# Mutations in an antibody Fv directed at flagellar protein FlbD

The surface this binder covers on flagellar protein FlbD, from an Armatimonadota bacterium, comprises a short loop, the neighbouring strands and part of a helix. The binder is an antibody Fv, whose heavy chain (HC) and light chain (LC) are each numbered sequentially. All structures and binding outcomes described here come from computation, and none has been measured.

Target sequence: MIKLTLFNDADVIVNADLIEFVERTPDTLVSLTTGKKVMVKESVEDVINKVISYRRLVAKNHRLFGPRGKNYSKTSVRGFGTWT

Starting design: VH: QVQLVQSGAEVKKPGASVKVSCKASGYTFTDGSIHWVRQAPGQGLEWMGYIFPEFDYSNYHQNFKDRVTMTRDTSISTAYMELSRLRSDDTAVYYCARIEPGPGSNHAMDPWGQGTTVTVSS VL: DIVMSQSPSSLSASVGDRVTITCKSSQSLYLPFERVNALAWYQQKPGKSPKLLIYWADKLESGVPDRFSGSGSGTDFTLTISSLQPEDFATYYCQQYHSKITFGQGTKLEIK

On the target, the loop presents T25, P26 and D27, with F7 nearby. The strands mix nonpolar F21, L29 and M39 with charged E23, R24 and K37, and the helix offers E45 and I48. Each variant is built on and compared with the baseline, the best design up to that point.

## Y to F at HC position 57

With Y to F at HC position 57 in place, the binder is predicted to outperform the starting design by a wide margin. In this CDR-H2 position, tyrosine rests against target M39, whereas phenylalanine meets both M39 and F7. Target T25 also gains contacts with HC S33, Y50 and F52, although HC P101 leaves target L29. Only a hydroxyl is removed, which suggests that this group at the ring's tip fits poorly beside the nonpolar patch. This variant becomes the baseline.

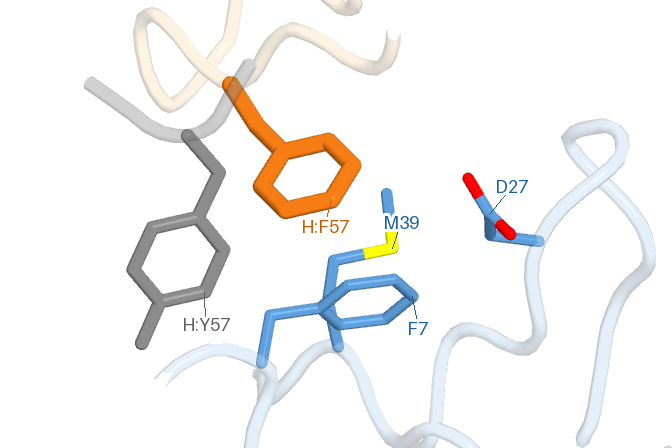
Y to F at HC position 57 beside target F7, D27 and M39, with the old side chain gray, the new one orange and target residues blue. Throughout, dashed lines are the polar contacts of just the one model drawn; a bond that most other predictions lack is treated as absent in the text.

## Y to H at HC position 50

Once Y to H is made at HC position 50, the binder is expected to grip the target more loosely than the baseline does. This CDR-H2 tyrosine lies along target T25, P26 and D27 and hydrogen bonds to T25 and D27. Histidine retains only the interactions with D27. The smaller ring probably covers too little of the loop, and contacts gained elsewhere do not compensate. Tyrosine stays.

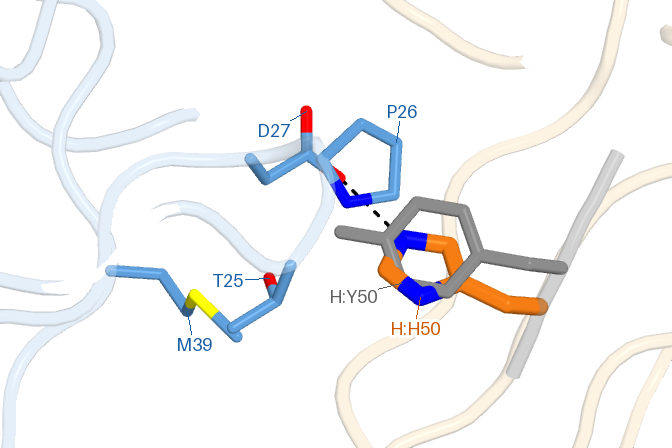
Y to H at HC position 50, with target T25, P26, D27 and M39.

## Y to F at HC position 50

Carrying Y to F at HC position 50, the binder is severely impaired in predicted binding relative to the baseline. No reliable bound structure emerges, so the new contacts are unknown. Because phenylalanine keeps the ring, the likely cause is the missing hydroxyl and its hydrogen bonds to target T25 and D27. The same chemical change thus has opposite effects at HC positions 50 and 57, and here it is discarded.

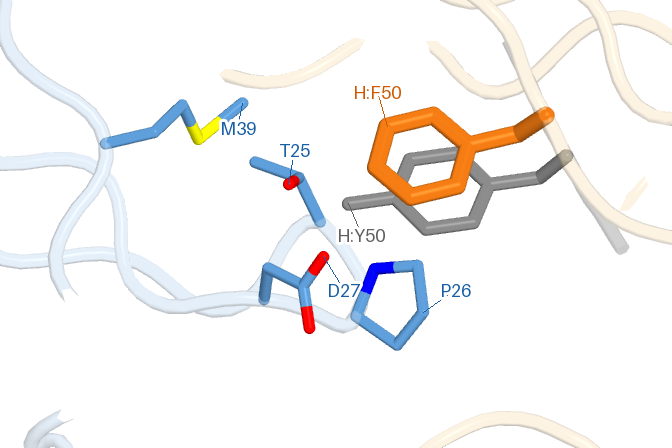
Y to F at HC position 50, with target T25, P26, D27 and M39.

## L to D at LC position 31

The model suggests that L to D at LC position 31 leaves affinity lower than before. The CDR-L1 leucine leans on target R24. Aspartate forms a salt bridge with that arginine, but the existing bridge from LC E34 disappears, as does the hydrogen bond from HC S33 to the target backbone. The binder appears to swap one ion pair for another while giving up nonpolar contact, and leucine is retained.

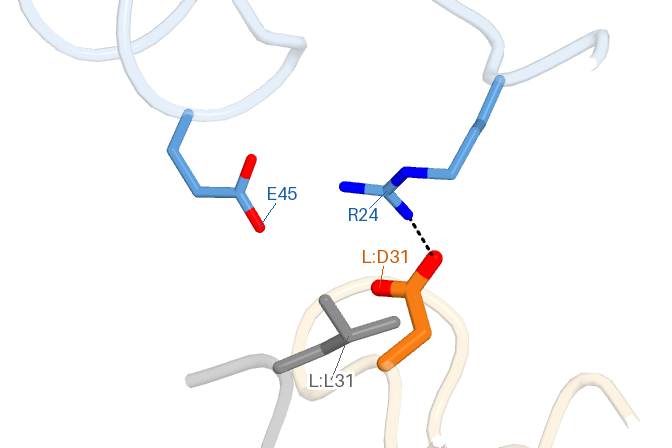
L to D at LC position 31, with target R24 and E45.

## P to H at LC position 32

With P to H at LC position 32 in place, the binder roughly matches the baseline in predicted binding. This CDR-L1 proline only grazes target E45, and histidine finds no lasting partner, so there seems little to gain or lose. The mutation is not carried forward.

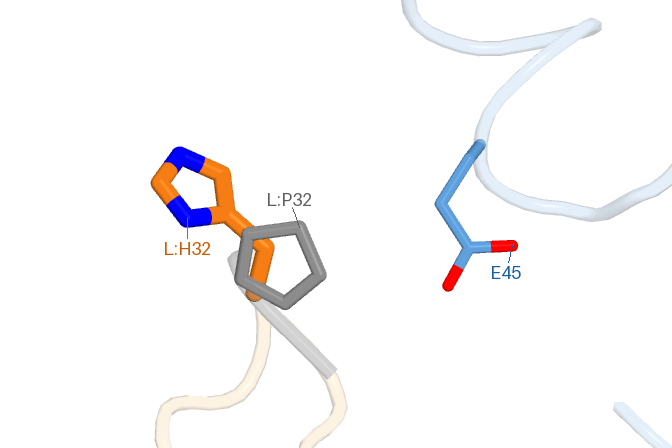
P to H at LC position 32, with target E45.

## E to Q at HC position 100

Once E to Q is made at HC position 100, the binder is expected to hold the target about as tightly as the baseline does. Neither side chain engages the target consistently from this CDR-H3 position, which plausibly explains why removing the charge matters so little. The baseline is unchanged.

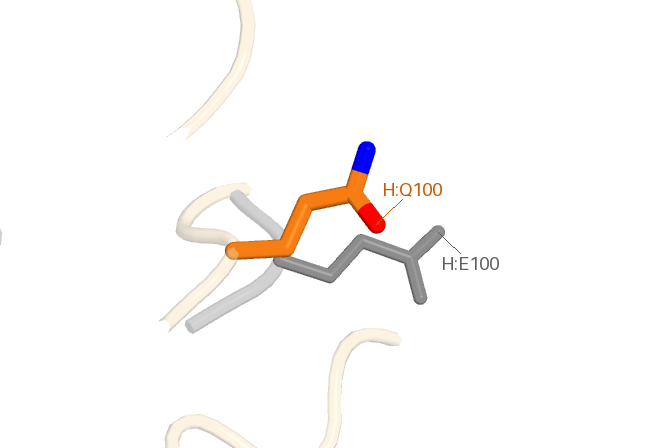
E to Q at HC position 100, with no target residue near enough to draw.

## F to M at LC position 33 and E to I at LC position 34

Carrying F to M at LC position 33 and E to I at LC position 34, the binder is impaired in computed binding relative to the baseline. Phenylalanine spans E45 and I48 on the target helix, while methionine reaches only I48. Isoleucine removes a negative charge near target E45, but also gives up the glutamate's salt bridge to target R24 and its contact with target F80. Either CDR-L1 mutation could be responsible, and neither is kept.

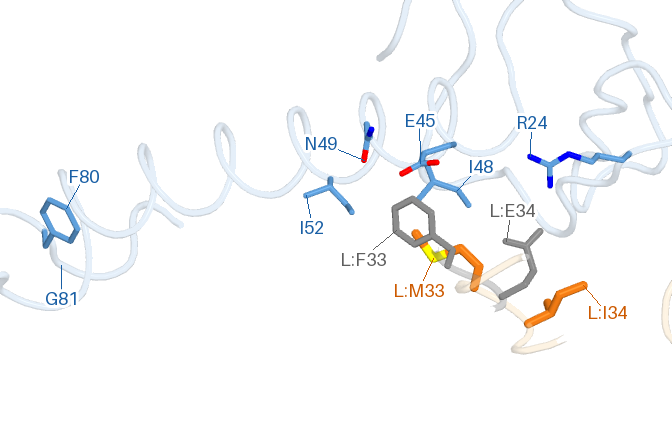
F to M at LC position 33 and E to I at LC position 34, with target residues including R24, E45, I48 and F80.

## Y to M at HC position 50

The model suggests that Y to M at HC position 50 leaves affinity far lower than before. The binder cannot be placed on the target with confidence. Methionine has neither the ring nor the hydroxyl with which tyrosine engages the target loop. Histidine's milder penalty, compared with phenylalanine and methionine, suggests that hydrogen bonding to target D27 is especially valuable. Tyrosine again stays.

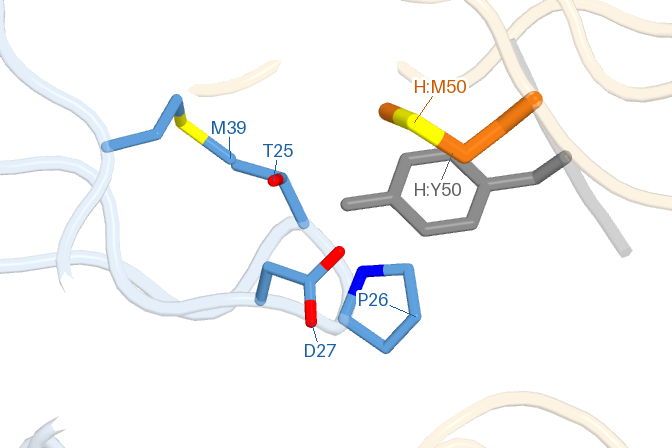
Y to M at HC position 50, with target T25, P26, D27 and M39.

## P to E at HC position 101 and F to I at LC position 33

With P to E at HC position 101 and F to I at LC position 33 in place, the binder is predicted to underperform the baseline. The CDR-H3 proline just brushes target E23; glutamate reaches target T25 but brings a like charge close to E23. Isoleucine preserves the phenylalanine's contacts with target E45 and I48, while HC H35 loses contact with target P26. Charge repulsion is a plausible cause, though it cannot be separated from loss of the aromatic ring. Both mutations are dropped.

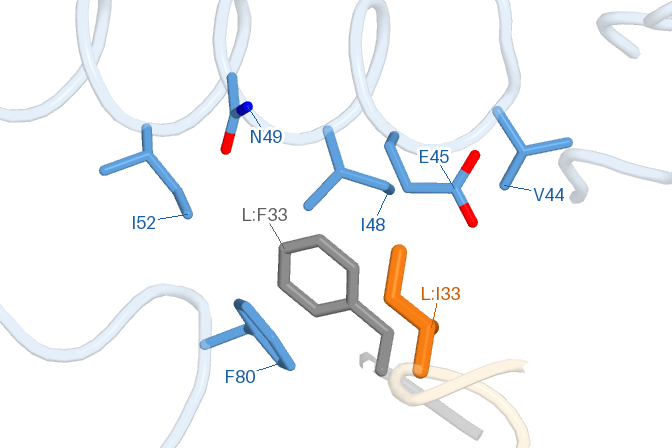
F to I at LC position 33, with target residues including V44, E45, I48 and N49.

## F to K at LC position 33

Once F to K is made at LC position 33, the binder is expected to grip the target far more loosely than the baseline does. Lysine could in principle pair with target E45, but no dependable complex is obtained. A flexible, charged side chain is probably a poor substitute for a ring lying across target I48 and E45. Phenylalanine remains.

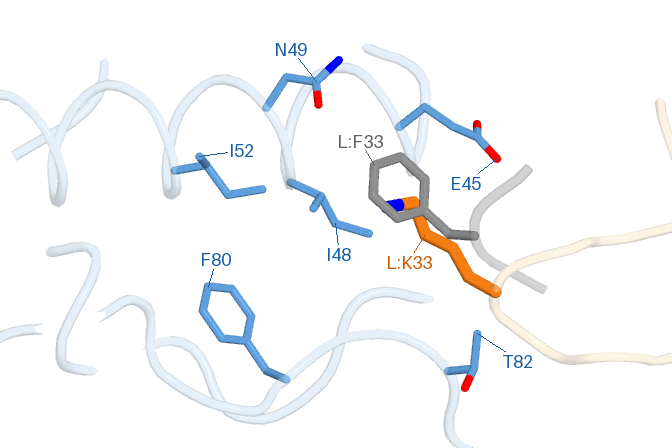
F to K at LC position 33, with target residues including E45, I48, N49 and I52.

## S to H at HC position 33

Carrying S to H at HC position 33, the binder is weaker than the baseline in modelled binding. Both residues hydrogen bond from CDR-H1 to the backbone of target T25, and histidine also reaches target M39. CDR-H3 gains contacts too, but HC Y50 and F52 no longer pack against target T25, and HC F55 leaves target L29. The bulkier side chain may displace its aromatic neighbours, and it is not adopted.

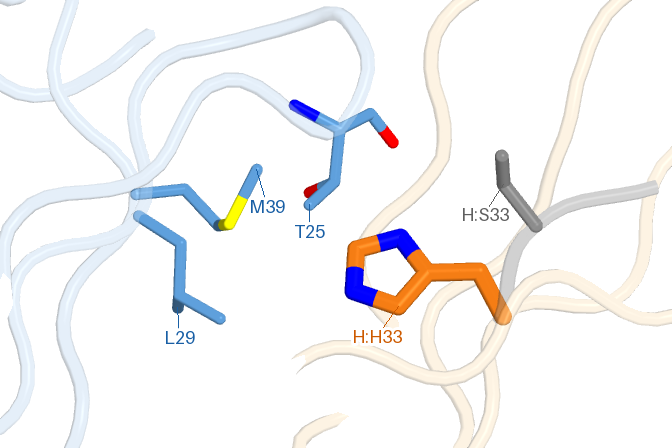
S to H at HC position 33, with target T25, L29 and M39.

## F to E at HC position 52 and S to T at HC position 105

The model suggests that F to E at HC position 52, together with S to T at HC position 105, leaves affinity much lower than before. In the baseline, the CDR-H2 phenylalanine covers target T25, L29 and M39, while the CDR-H3 serine has no persistent contact. The variant yields no trustworthy arrangement to inspect. Placing a charge on that largely nonpolar patch is the likelier cause, although neither mutation is tested alone. The pair is discarded.

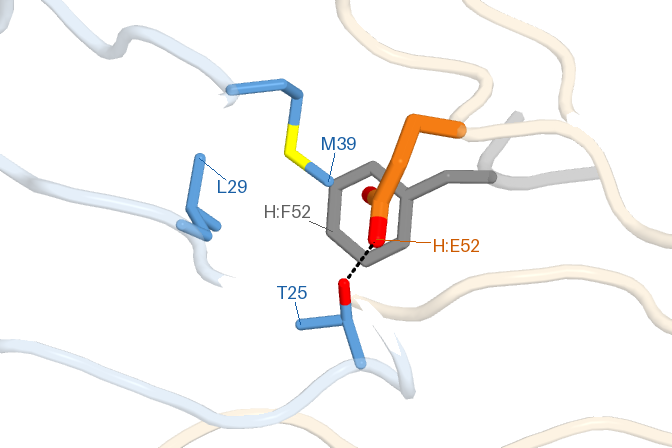
F to E at HC position 52, with target T25, L29 and M39.

## N to E at HC position 59

With N to E at HC position 59 in place, the binder is predicted to fall far short of the baseline. The CDR-H2 asparagine hydrogen bonds to target D27, whereas glutamate lies against target F7 instead. A new salt bridge from LC K100 to target D27 does not rescue the variant. Replacing a hydrogen bond donor with an acid near that aspartate probably explains the loss, and asparagine is kept.

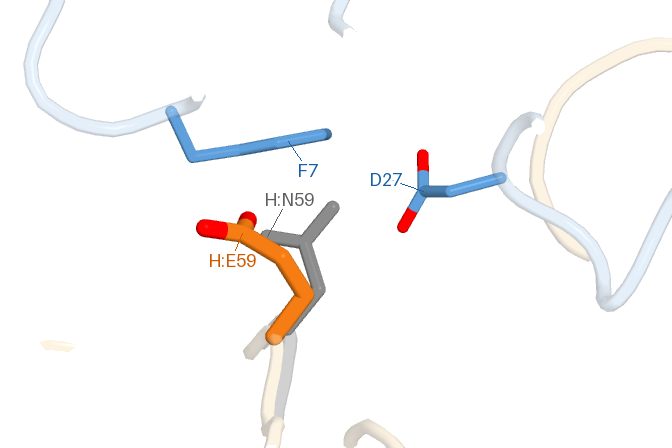
N to E at HC position 59, with target F7 and D27.

## F to I at HC position 55

Once F to I is made at HC position 55, the binder is expected to grip the target more tightly than the baseline does. The CDR-H2 phenylalanine touches target L29, K37 and M39, but isoleucine touches only M39, so the contacts do not explain the gain. This variant becomes the baseline, retaining HC F57.

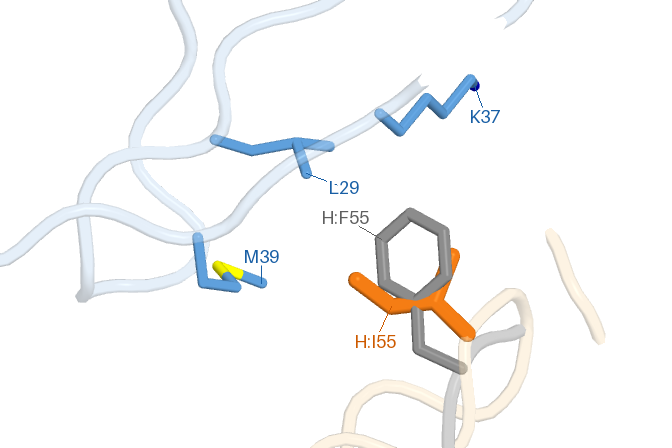
F to I at HC position 55, with target L29, K37 and M39.

## S to T at HC position 33 and P to V at HC position 101

Carrying S to T at HC position 33 and P to V at HC position 101, the binder is improved in predicted binding over the baseline. Threonine rests against target T25 in place of serine's hydrogen bond to its backbone. Valine skims target E23, T25 and L29, where proline skims E23 and R24. Elsewhere, HC N59 settles against target D27, while HC F52, HC I55 and LC P32 lose some contact. Small branched side chains may suit the space around target T25, but neither mutation can be credited alone. Both enter the baseline.

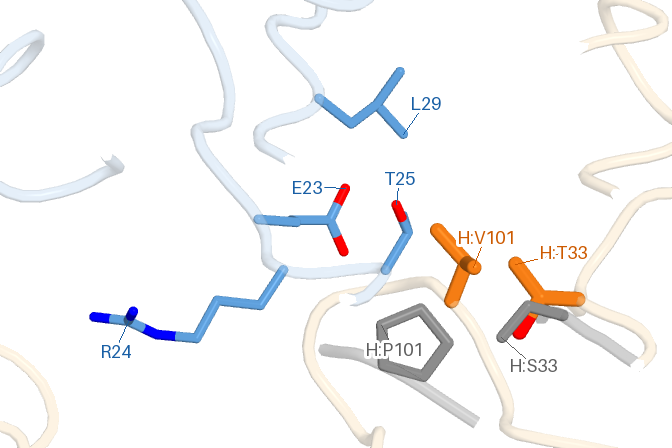
S to T at HC position 33 and P to V at HC position 101, with target E23, R24, T25 and L29.

## F to H at HC position 57

The model suggests that F to H at HC position 57 leaves affinity about where it was. Histidine keeps the contacts with target F7 and M39 and adds a hydrogen bond to target D27. HC I55 regains target M39, while HC H35 loses its bond to the backbone of target T25. These changes may offset each other, and a compact ring seems sufficient here. The baseline keeps phenylalanine.

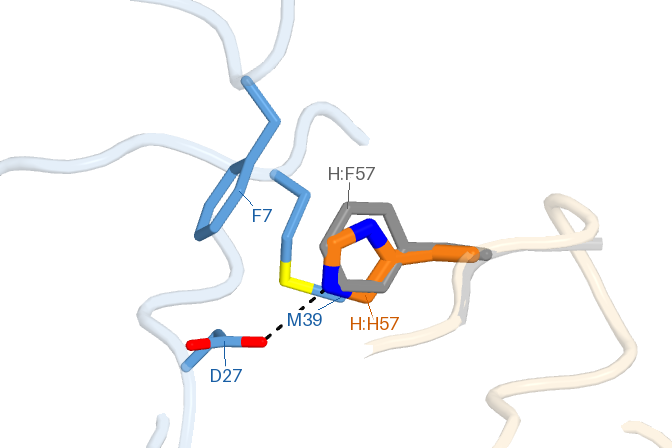
F to H at HC position 57, with target F7, D27 and M39.

## The resulting design and the preferences of the target

The best design combines four HC mutations: S to T at position 33, F to I at position 55, Y to F at position 57 and P to V at position 101. It is predicted to bind far better than the starting design, and its interface is modelled with confidence.

Final design: VH: QVQLVQSGAEVKKPGASVKVSCKASGYTFTDGTIHWVRQAPGQGLEWMGYIFPEIDFSNYHQNFKDRVTMTRDTSISTAYMELSRLRSDDTAVYYCARIEVGPGSNHAMDPWGQGTTVTVSS VL: DIVMSQSPSSLSASVGDRVTITCKSSQSLYLPFERVNALAWYQQKPGKSPKLLIYWADKLESGVPDRFSGSGSGTDFTLTISSLQPEDFATYYCQQYHSKITFGQGTKLEIK

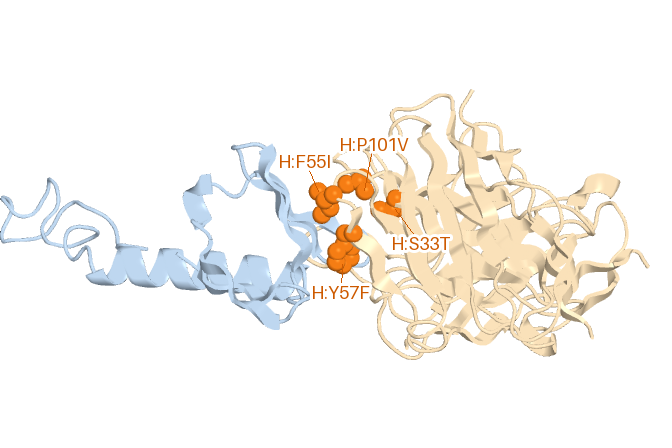
The whole final complex, with the target pale blue, the binder pale orange and side chains that differ from the start as orange spheres.

The predictions favor a binder anchored on the target loop from T25 to D27, with tyrosine at HC position 50 supplying a ring and hydrogen bonds, and asparagine at HC position 59 bonding to target D27. Over target F7, L29 and M39, they favor phenylalanine at HC position 52 and phenylalanine or histidine at HC position 57. Isoleucine is preferred to phenylalanine at HC position 55, and HC T33 and V101 are favored as a pair.

On the LC, the favored arrangement sets F33 against the target helix, with L31 and E34 sharing target R24. The salt bridge from HC E54 to target K37, and the contacts of HC G102 and P103 with target E23 and F21, are also present but untested by mutation.

The predictions disfavor losing the hydroxyl at HC position 50, keeping it at HC position 57, or placing a bulky histidine at HC position 33. They also argue against the charged replacements at LC positions 31 and 33 and HC position 59, and less certainly at HC positions 52 and 101. On this surface, a new salt bridge is not predicted to make up for the packing and hydrogen bonds it displaces.